# Changing a minibinder against ketosteroid isomerase

This site on a Nitrobacteraceae ketosteroid isomerase poses a problem of mixed chemistry: hydrophobic side chains lie among arginines, histidines and exposed backbone groups, spread over helix and strand. The binder that must cover them is a two-helix protein of 64 residues.

Target sequence: MTEHNLWRFSRALHRALNDGHHSELGEMIDEDVDWAMYGPIDMFPFFGARHGKTAVLEVCRQIADNIRIHRFDREAIMLGVDTSASMIRYSLTAIDTNKPISLRMAQFAQFRQGKLVNMRILIDTFDLVEQALGQPISLPRIA

Starting binder sequence: MTEEERYERNWRITERMLDELEPIVEPILEKVKKEYGVPDDEIQIMFTKIMFALQDALNAALSQ

Predicted starting complex, target first:
Amino acid sequence: MTEHNLWRFSRALHRALNDGHHSELGEMIDEDVDWAMYGPIDMFPFFGARHGKTAVLEVCRQIADNIRIHRFDREAIMLGVDTSASMIRYSLTAIDTNKPISLRMAQFAQFRQGKLVNMRILIDTFDLVEQALGQPISLPRIA
Amino acid sequence: MTEEERYERNWRITERMLDELEPIVEPILEKVKKEYGVPDDEIQIMFTKIMFALQDALNAALSQ
Repeated sequence: MTEHNLWRFSRALHRALNDGHHSELGEMIDEDVDWAMYGPIDMFPFFGARHGKTAVLEVCRQIADNIRIHRFDREAIMLGVDTSASMIRYSLTAIDTNKPISLRMAQFAQFRQGKLVNMRILIDTFDLVEQALGQPISLPRIA
Repeated sequence: MTEEERYERNWRITERMLDELEPIVEPILEKVKKEYGVPDDEIQIMFTKIMFALQDALNAALSQ
């Protein structure tokens, strides 16, 4: 069993996203990885589905160019040997606008033979869009 | 010190402490594995939970 895959991946991911050090992360991603980050793709091009390590590393680079993470609060986590499901709240800054963003993410990861083979990330899209615009979006009542 | 300088310092401190704690925790768990015959899968989960708990505690302590 490849030791400590989830821990090592978590460290490498946060370093890549915040410090720009991508080499560790690349060693932990399968060439045929399936990756999806569900969020407002029209506002941030790094949302959406990707297949393959090169595409995922580019997503991470785009995130690092646009967002700085200040802290995170792990609210819940379920762990298997090669799987995780977590709810994490990130406190971050949008680099271009200096706007603070507080974003809660649900993250689901699967590993095989020490490499990430599947990642799914969900966020509250409406909440992120309002924070990114800096104003509420007025919506009609449905019920 | 600015709020952003404080955040960056705290991030670096946490990263430094986790780098130093990991090689301390890992061999202790390996000894426990051998002494008590703990399955490798359980040791991997234990290690990950311990390191995440240390990270969480550091984040909380530095936010005070």

Every structure here is computed, and every verdict on binding is a prediction from a modeled interface rather than a measurement. Each mutant is built on and compared with the template, meaning the best design so far.

1. Are E15R, E22P and D40P together likely to strengthen binding? No, they probably weaken it greatly. In the template, binder Glu15 forms salt bridges with target Arg11 and Arg15, and binder Glu22 bonds to target Trp7 and Arg11. The mutant cannot be placed reliably, so charge repulsion and helix disruption by proline are only plausible explanations.

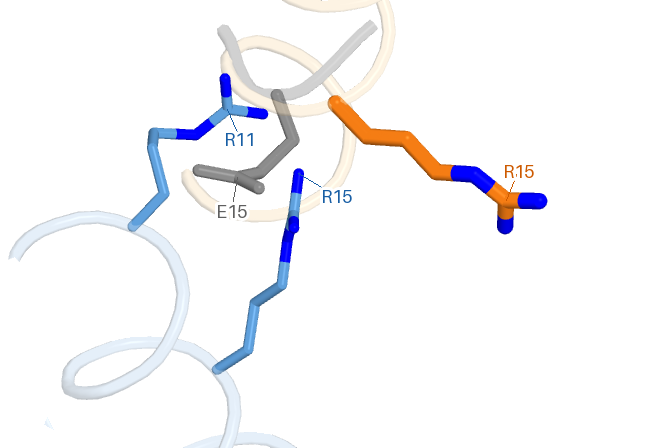
E15R is overlaid on the template's pose near target Arg11 and Arg15, with the old side chain gray, the new one orange and target residues blue. Only one of the repeated predictions is pictured each time, with dashes for its possible hydrogen bonds; a bond that most other predictions lack is treated as absent in the text.

2. Does the mutant with Y7N, T48R and F52E lose or gain affinity? It is predicted to lose a great deal. The template's Phe52 rests against target Trp7, Ser10, Arg74, Ile77 and Leu79, and its Thr48 also meets Leu79. No dependable complex emerges, but putting charges on this largely hydrophobic patch may be costly.

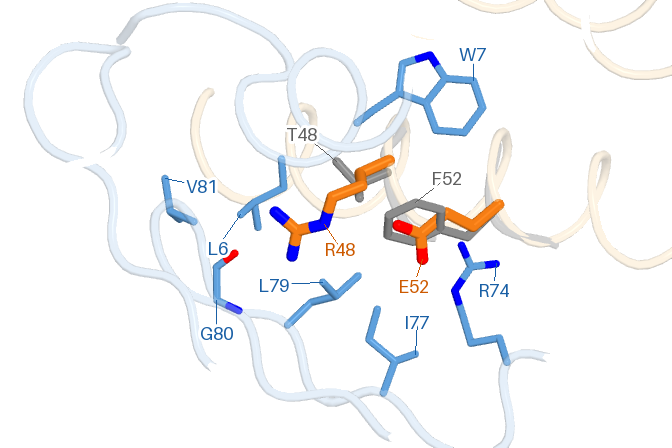
F52E and T48R are overlaid on the template's pose near target Trp7, Arg74, Ile77 and Leu79.

3. Is the binder worse after Y7L and T48I? No, it is expected to bind about the same, and the template stays. Binder Leu7 touches target His70 as the tyrosine does. Binder Ile48 keeps target Leu79 and adds Leu6, while binder Phe52 shifts from Leu79 to Leu6. Both changed positions seem to tolerate aliphatic side chains.

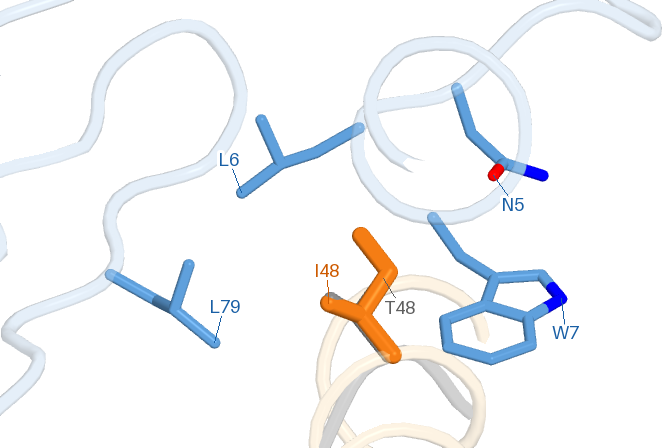
T48I is shown with target Asn5, Leu6, Trp7 and Leu79.

4. Is the mutant with E15R, D19Q and F52I worse at binding than the template? Yes, it is predicted to be far worse. It removes two helix 1 acids that pair with target Arg11 and Arg15, along with the helix 2 ring beside target Trp7. Either loss could matter, and there is no trustworthy bound structure to consult.

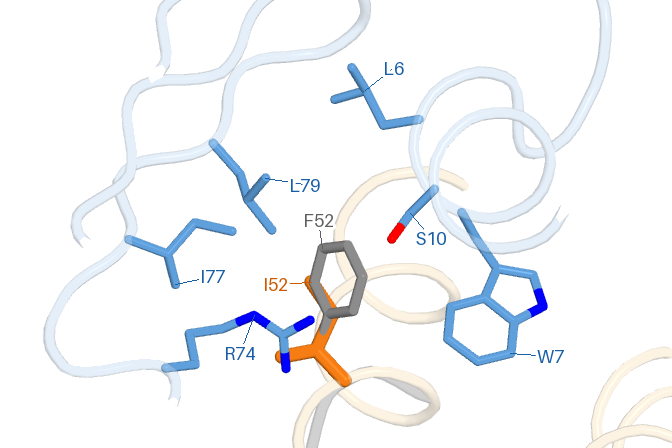
F52I is overlaid on the template's pose near target Trp7, Arg74 and Ile77.

5. Are D19S, F47V and F52V likely to strengthen binding? No, they probably weaken it severely. Binder Ser19 scarcely reaches the target arginines that the aspartate pairs with. Both valines lose target Trp7, and binder Val52 also loses target Ser10 and Leu79. Valine appears too short to fill the space these rings occupy.

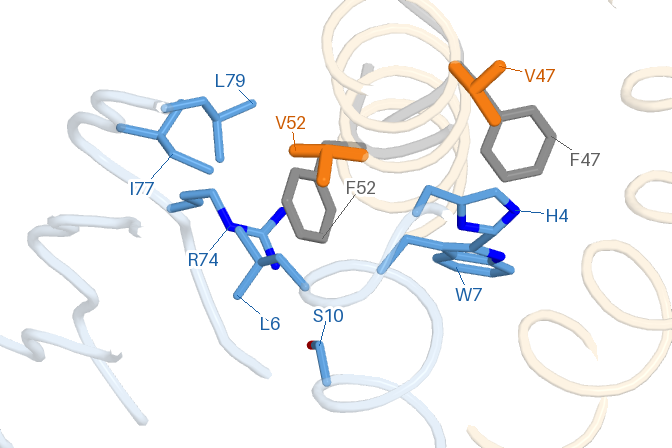
F52V and F47V are shown with target His4, Trp7, Arg74 and Ile77.

6. Does the mutant with Y7L and D56N lose or gain affinity? It gains predicted affinity and becomes the template. Binder Leu7 keeps the contact with target His70. On helix 2, Asn56 trades a salt bridge with target Arg74 for a hydrogen bond to that residue's backbone, and lies against target Asp73. A neutral amide may suit this acidic neighbor better, although neither change is tested alone.

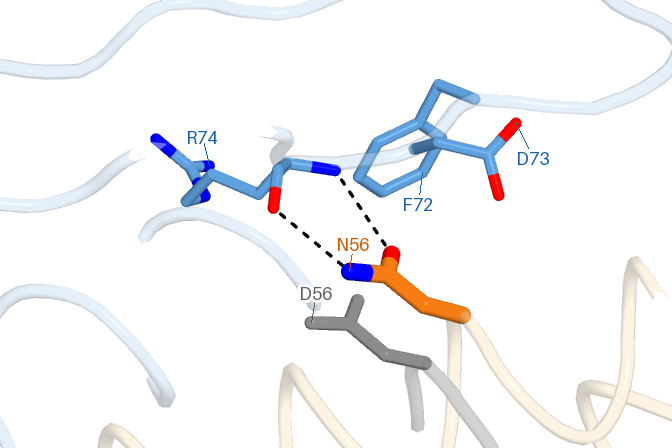
D56N is shown with target Phe72, Asp73 and Arg74.

7. Is the binder worse after R12Q, K49F and M51I? Yes, it is expected to bind much worse. In the template, Arg12 pairs with target Asp19, Lys49 lies along target Ile77 and Leu79, and Met51 meets target Trp7. The mutant's placement is too uncertain to show whether the lost charges or the altered shapes are responsible.

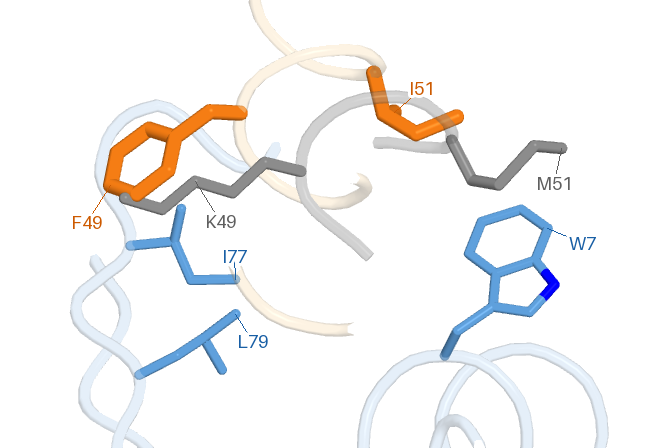
K49F and M51I are overlaid on the template's pose near target Trp7, Ile77 and Leu79.

8. Is the mutant with N56D and A60D worse at binding than the template? Yes, it is predicted to be worse. Binder Asp56 regains the salt bridge to target Arg74 but gives up the backbone hydrogen bond, and binder Asp60 sits close to target Asp73. Negative charge gathering around that aspartate may outweigh the restored pair.

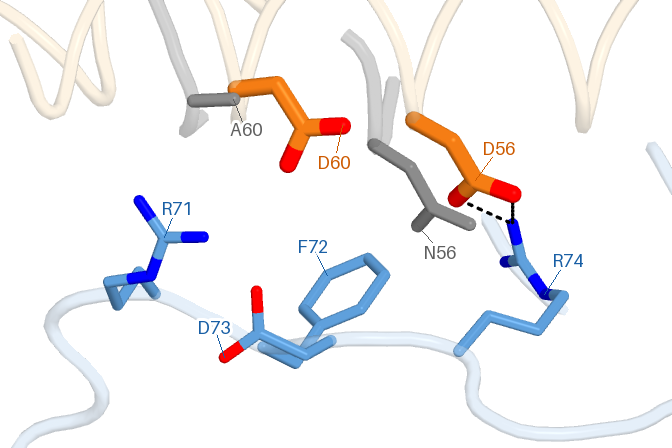
N56D and A60D are shown with target Arg71, Asp73 and Arg74.

9. Are E26R, I45F and K49W likely to strengthen binding? No, they probably weaken it sharply. The template's Glu26 hydrogen-bonds to target His4, and its Ile45 and Lys49 both touch target Leu79. Two bulky rings might crowd that leucine, but no reliable arrangement of the complex is available to confirm this.

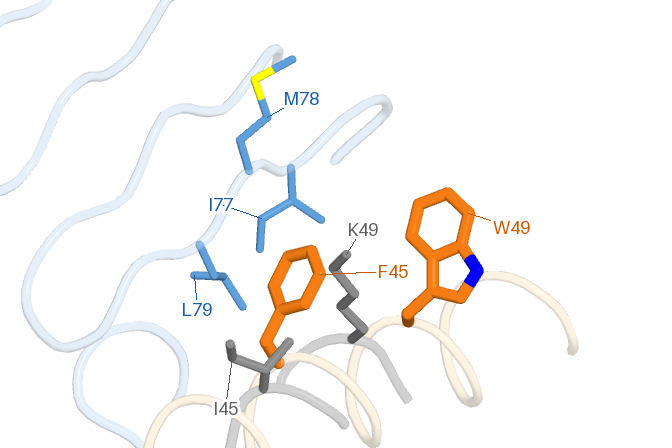
I45F and K49W are overlaid on the template's pose near target Ile77, Met78 and Leu79.

10. Does the mutant with L7H, W11Q and L18K lose or gain affinity? It is computed to lose heavily. Binder Trp11 spans target His14, Asn18 and the strand from Ile69 to Phe72, whereas glutamine offers only a hydrogen bond to the Ile69 backbone. Binder Lys18 brings positive charge beside target Arg11, and binder His7 still meets target His70. Lost packing and repulsion may both contribute.

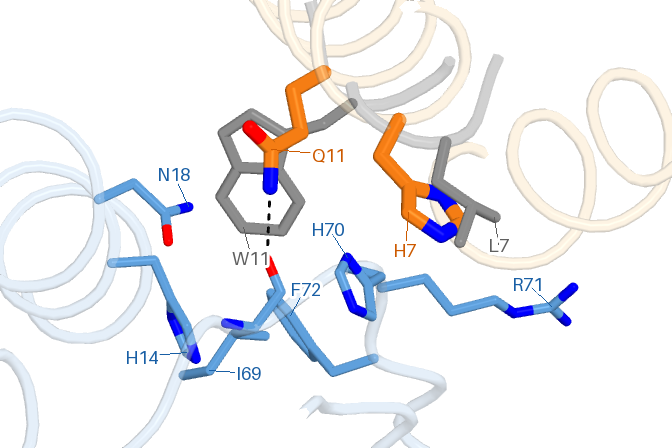
W11Q and L7H are shown with target His14, Ile69, His70 and Phe72.

11. Is the binder worse after E8K, E26M and I45H? No, its predicted binding is about the same, and the changes are not kept. Binder Lys8 turns a salt bridge with target Arg68 into a meeting of like charges, and binder Met26 loses the bond to target His4. Binder His45 adds a hydrogen bond to the backbone of target Gly80. These effects may cancel, or each may be small.

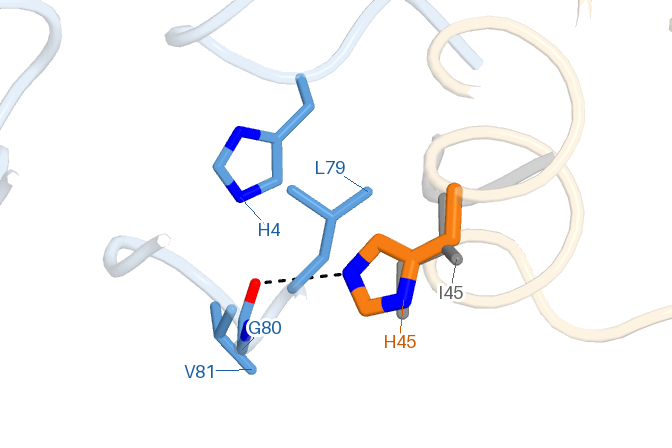
I45H is shown with target Leu79, Gly80 and Val81.

12. Is the mutant with W11S, E15W and T48V worse at binding than the template? Yes, it is modeled as worse. Binder Ser11 replaces broad packing with a hydrogen bond to the backbone of target His70. Binder Trp15 covers target Trp7, Arg11, His14 and Phe72, perhaps compensating in part, but binder positions 15 and 19 lose their salt bridges to Arg11. Binder Val48 keeps target Leu79 and exchanges Leu6 for His4.

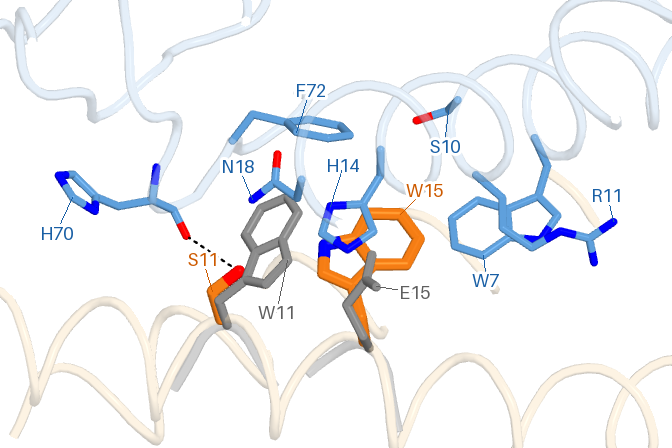
W11S and E15W are shown with target Arg11, His14, His70 and Phe72.

13. Are E26Q and D41E likely to strengthen binding? No, they are probably neutral, so the template stands. Binder Gln26 loses the hydrogen bond to target His4 and finds no lasting partner, while the longer binder Glu41 reaches target Val81. This suggests that the bond from position 26 is dispensable.

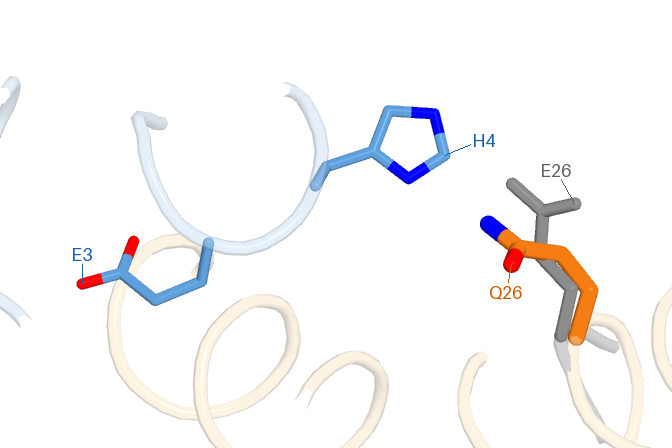
E26Q is shown with target Glu3 and His4.

14. Does the mutant with Q44N and M51Q lose or gain affinity? The prediction is a large loss. Binder Gln44 hydrogen-bonds to both the backbone and side chain of target His4, while the shorter asparagine bonds to the backbone of target Thr2 instead. Binder Phe47 also leaves His4. Binder Gln51 still touches target Trp7, though an amide may suit that ring less well than methionine does.

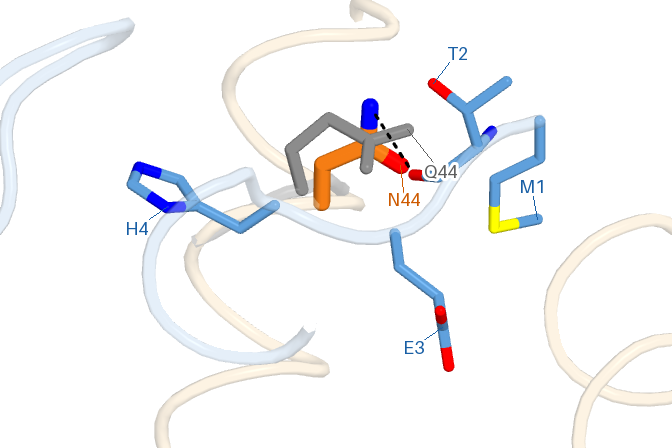
Q44N is shown with target Thr2, Glu3 and His4.

15. Is the binder worse after E15K and F52Y? Yes, it is expected to bind far worse. Binder Lys15 pairs with target Asp19 but loses the bonds to target Arg11 and approaches the positive target Arg15. Binder Tyr52 keeps most of the ring's packing and hydrogen-bonds to target Ser10 and Arg74. The charge reversal is a plausible cause, though burying a hydroxyl could also carry a cost.

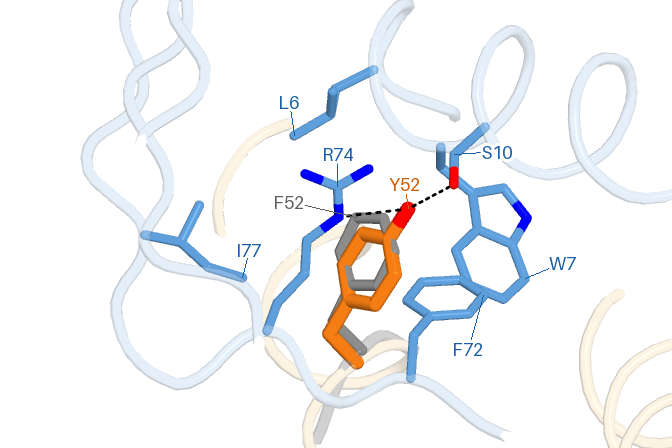
F52Y is shown with target Trp7, Ser10, Phe72 and Arg74.

16. Is the mutant with L18F, E22H and N56E worse at binding than the template? Yes, by a wide predicted margin. Binder Phe18 retains contact with target Trp7 and Arg11, but binder His22 bonds to target Glu3 in place of Trp7. Binder Glu56 only grazes target Asp73 and Arg74, without the backbone bond. Losing established hydrogen bonds on both helices may explain the drop.

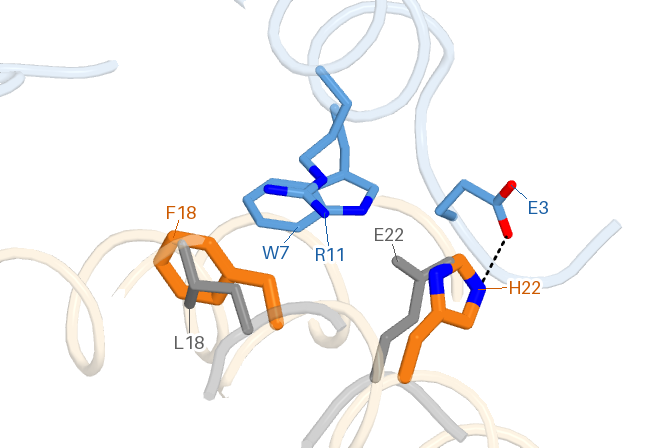
L18F and E22H are shown with target Glu3, Trp7 and Arg11.

17. Are Q44D, I45H and K49R likely to strengthen binding? Yes, a gain is predicted, and this mutant becomes the template. Binder Asp44 keeps the hydrogen bonds to target His4 and now touches target Thr2. Binder His45 and Arg49 stay against target Leu79 while bonding to the backbones of target Gly80 and Ile77, respectively. Adding bonds while preserving packing plausibly helps, but no single change can be credited.

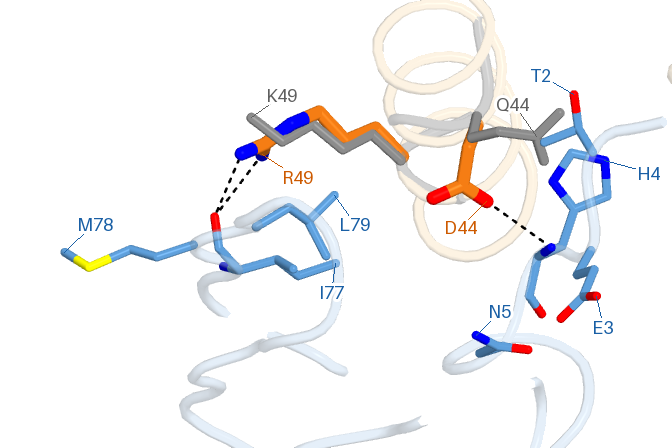
Q44D and K49R are shown with target Thr2, His4, Ile77 and Leu79.

18. Does the mutant with D41E and T48I lose or gain affinity? Neither is predicted, and the template remains. Binder Glu41 settles against target Val81, and binder Ile48 adds target His4 to its contacts with Leu6 and Leu79. The extra packing brings no evident benefit, for reasons the contacts do not reveal.

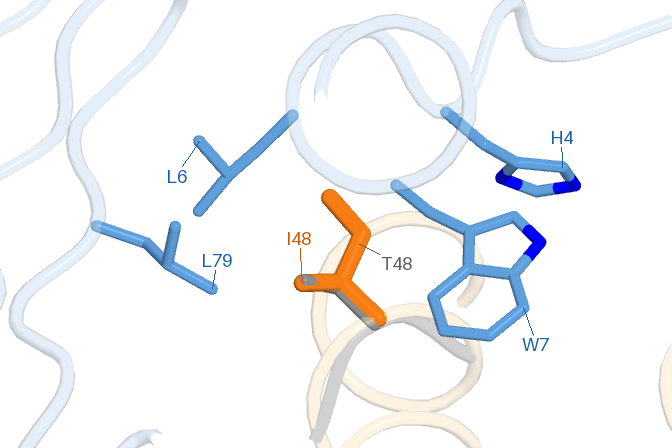
T48I is shown with target His4, Leu6, Trp7 and Leu79.

The best design overall is mutant 17, which carries Y7L, Q44D, I45H, K49R and D56N. Its interface is modeled with confidence, and it is predicted to bind far better than the starting binder.

Final binder sequence: MTEEERLERNWRITERMLDELEPIVEPILEKVKKEYGVPDDEIDHMFTRIMFALQNALNAALSQ

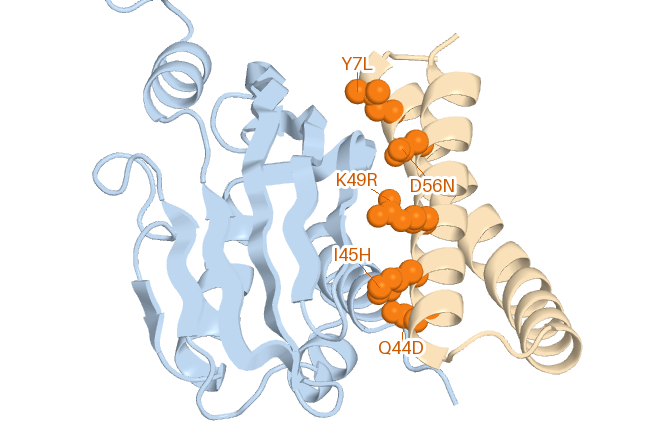
The final complex shows the target in pale blue and the binder in pale orange, with side chains that differ from the start as orange spheres.

Because every mutant combines changes, the preferences of single positions are inferences. On binder helix 1, the predictions favor a large aromatic, Trp11, between target His14 and the strand around His70, and a nonpolar Leu18 against target Trp7. They also favor acids at binder positions 15 and 19, facing the target's arginines, and Glu22 as a hydrogen-bond partner for target Trp7.

On binder helix 2, they favor hydrophobic Phe47, Met51 and Phe52 around target Trp7. Flanking these are polar side chains that reach the target's backbone: binder Asp44 to His4, His45 to Gly80, Arg49 to Ile77 and Asn56 to Arg74. Binder Gln55 and Asn59 do the same at target Phe72 but are never varied. Binder positions 7, 26, 41 and 48 appear to tolerate modest changes.

The predictions disfavor designs that put positive charge at binder positions 15 or 18, acids near target Asp73, prolines in the helices or aromatic rings at binder position 49, and those that give up the binder's rings at positions 11, 47 and 52.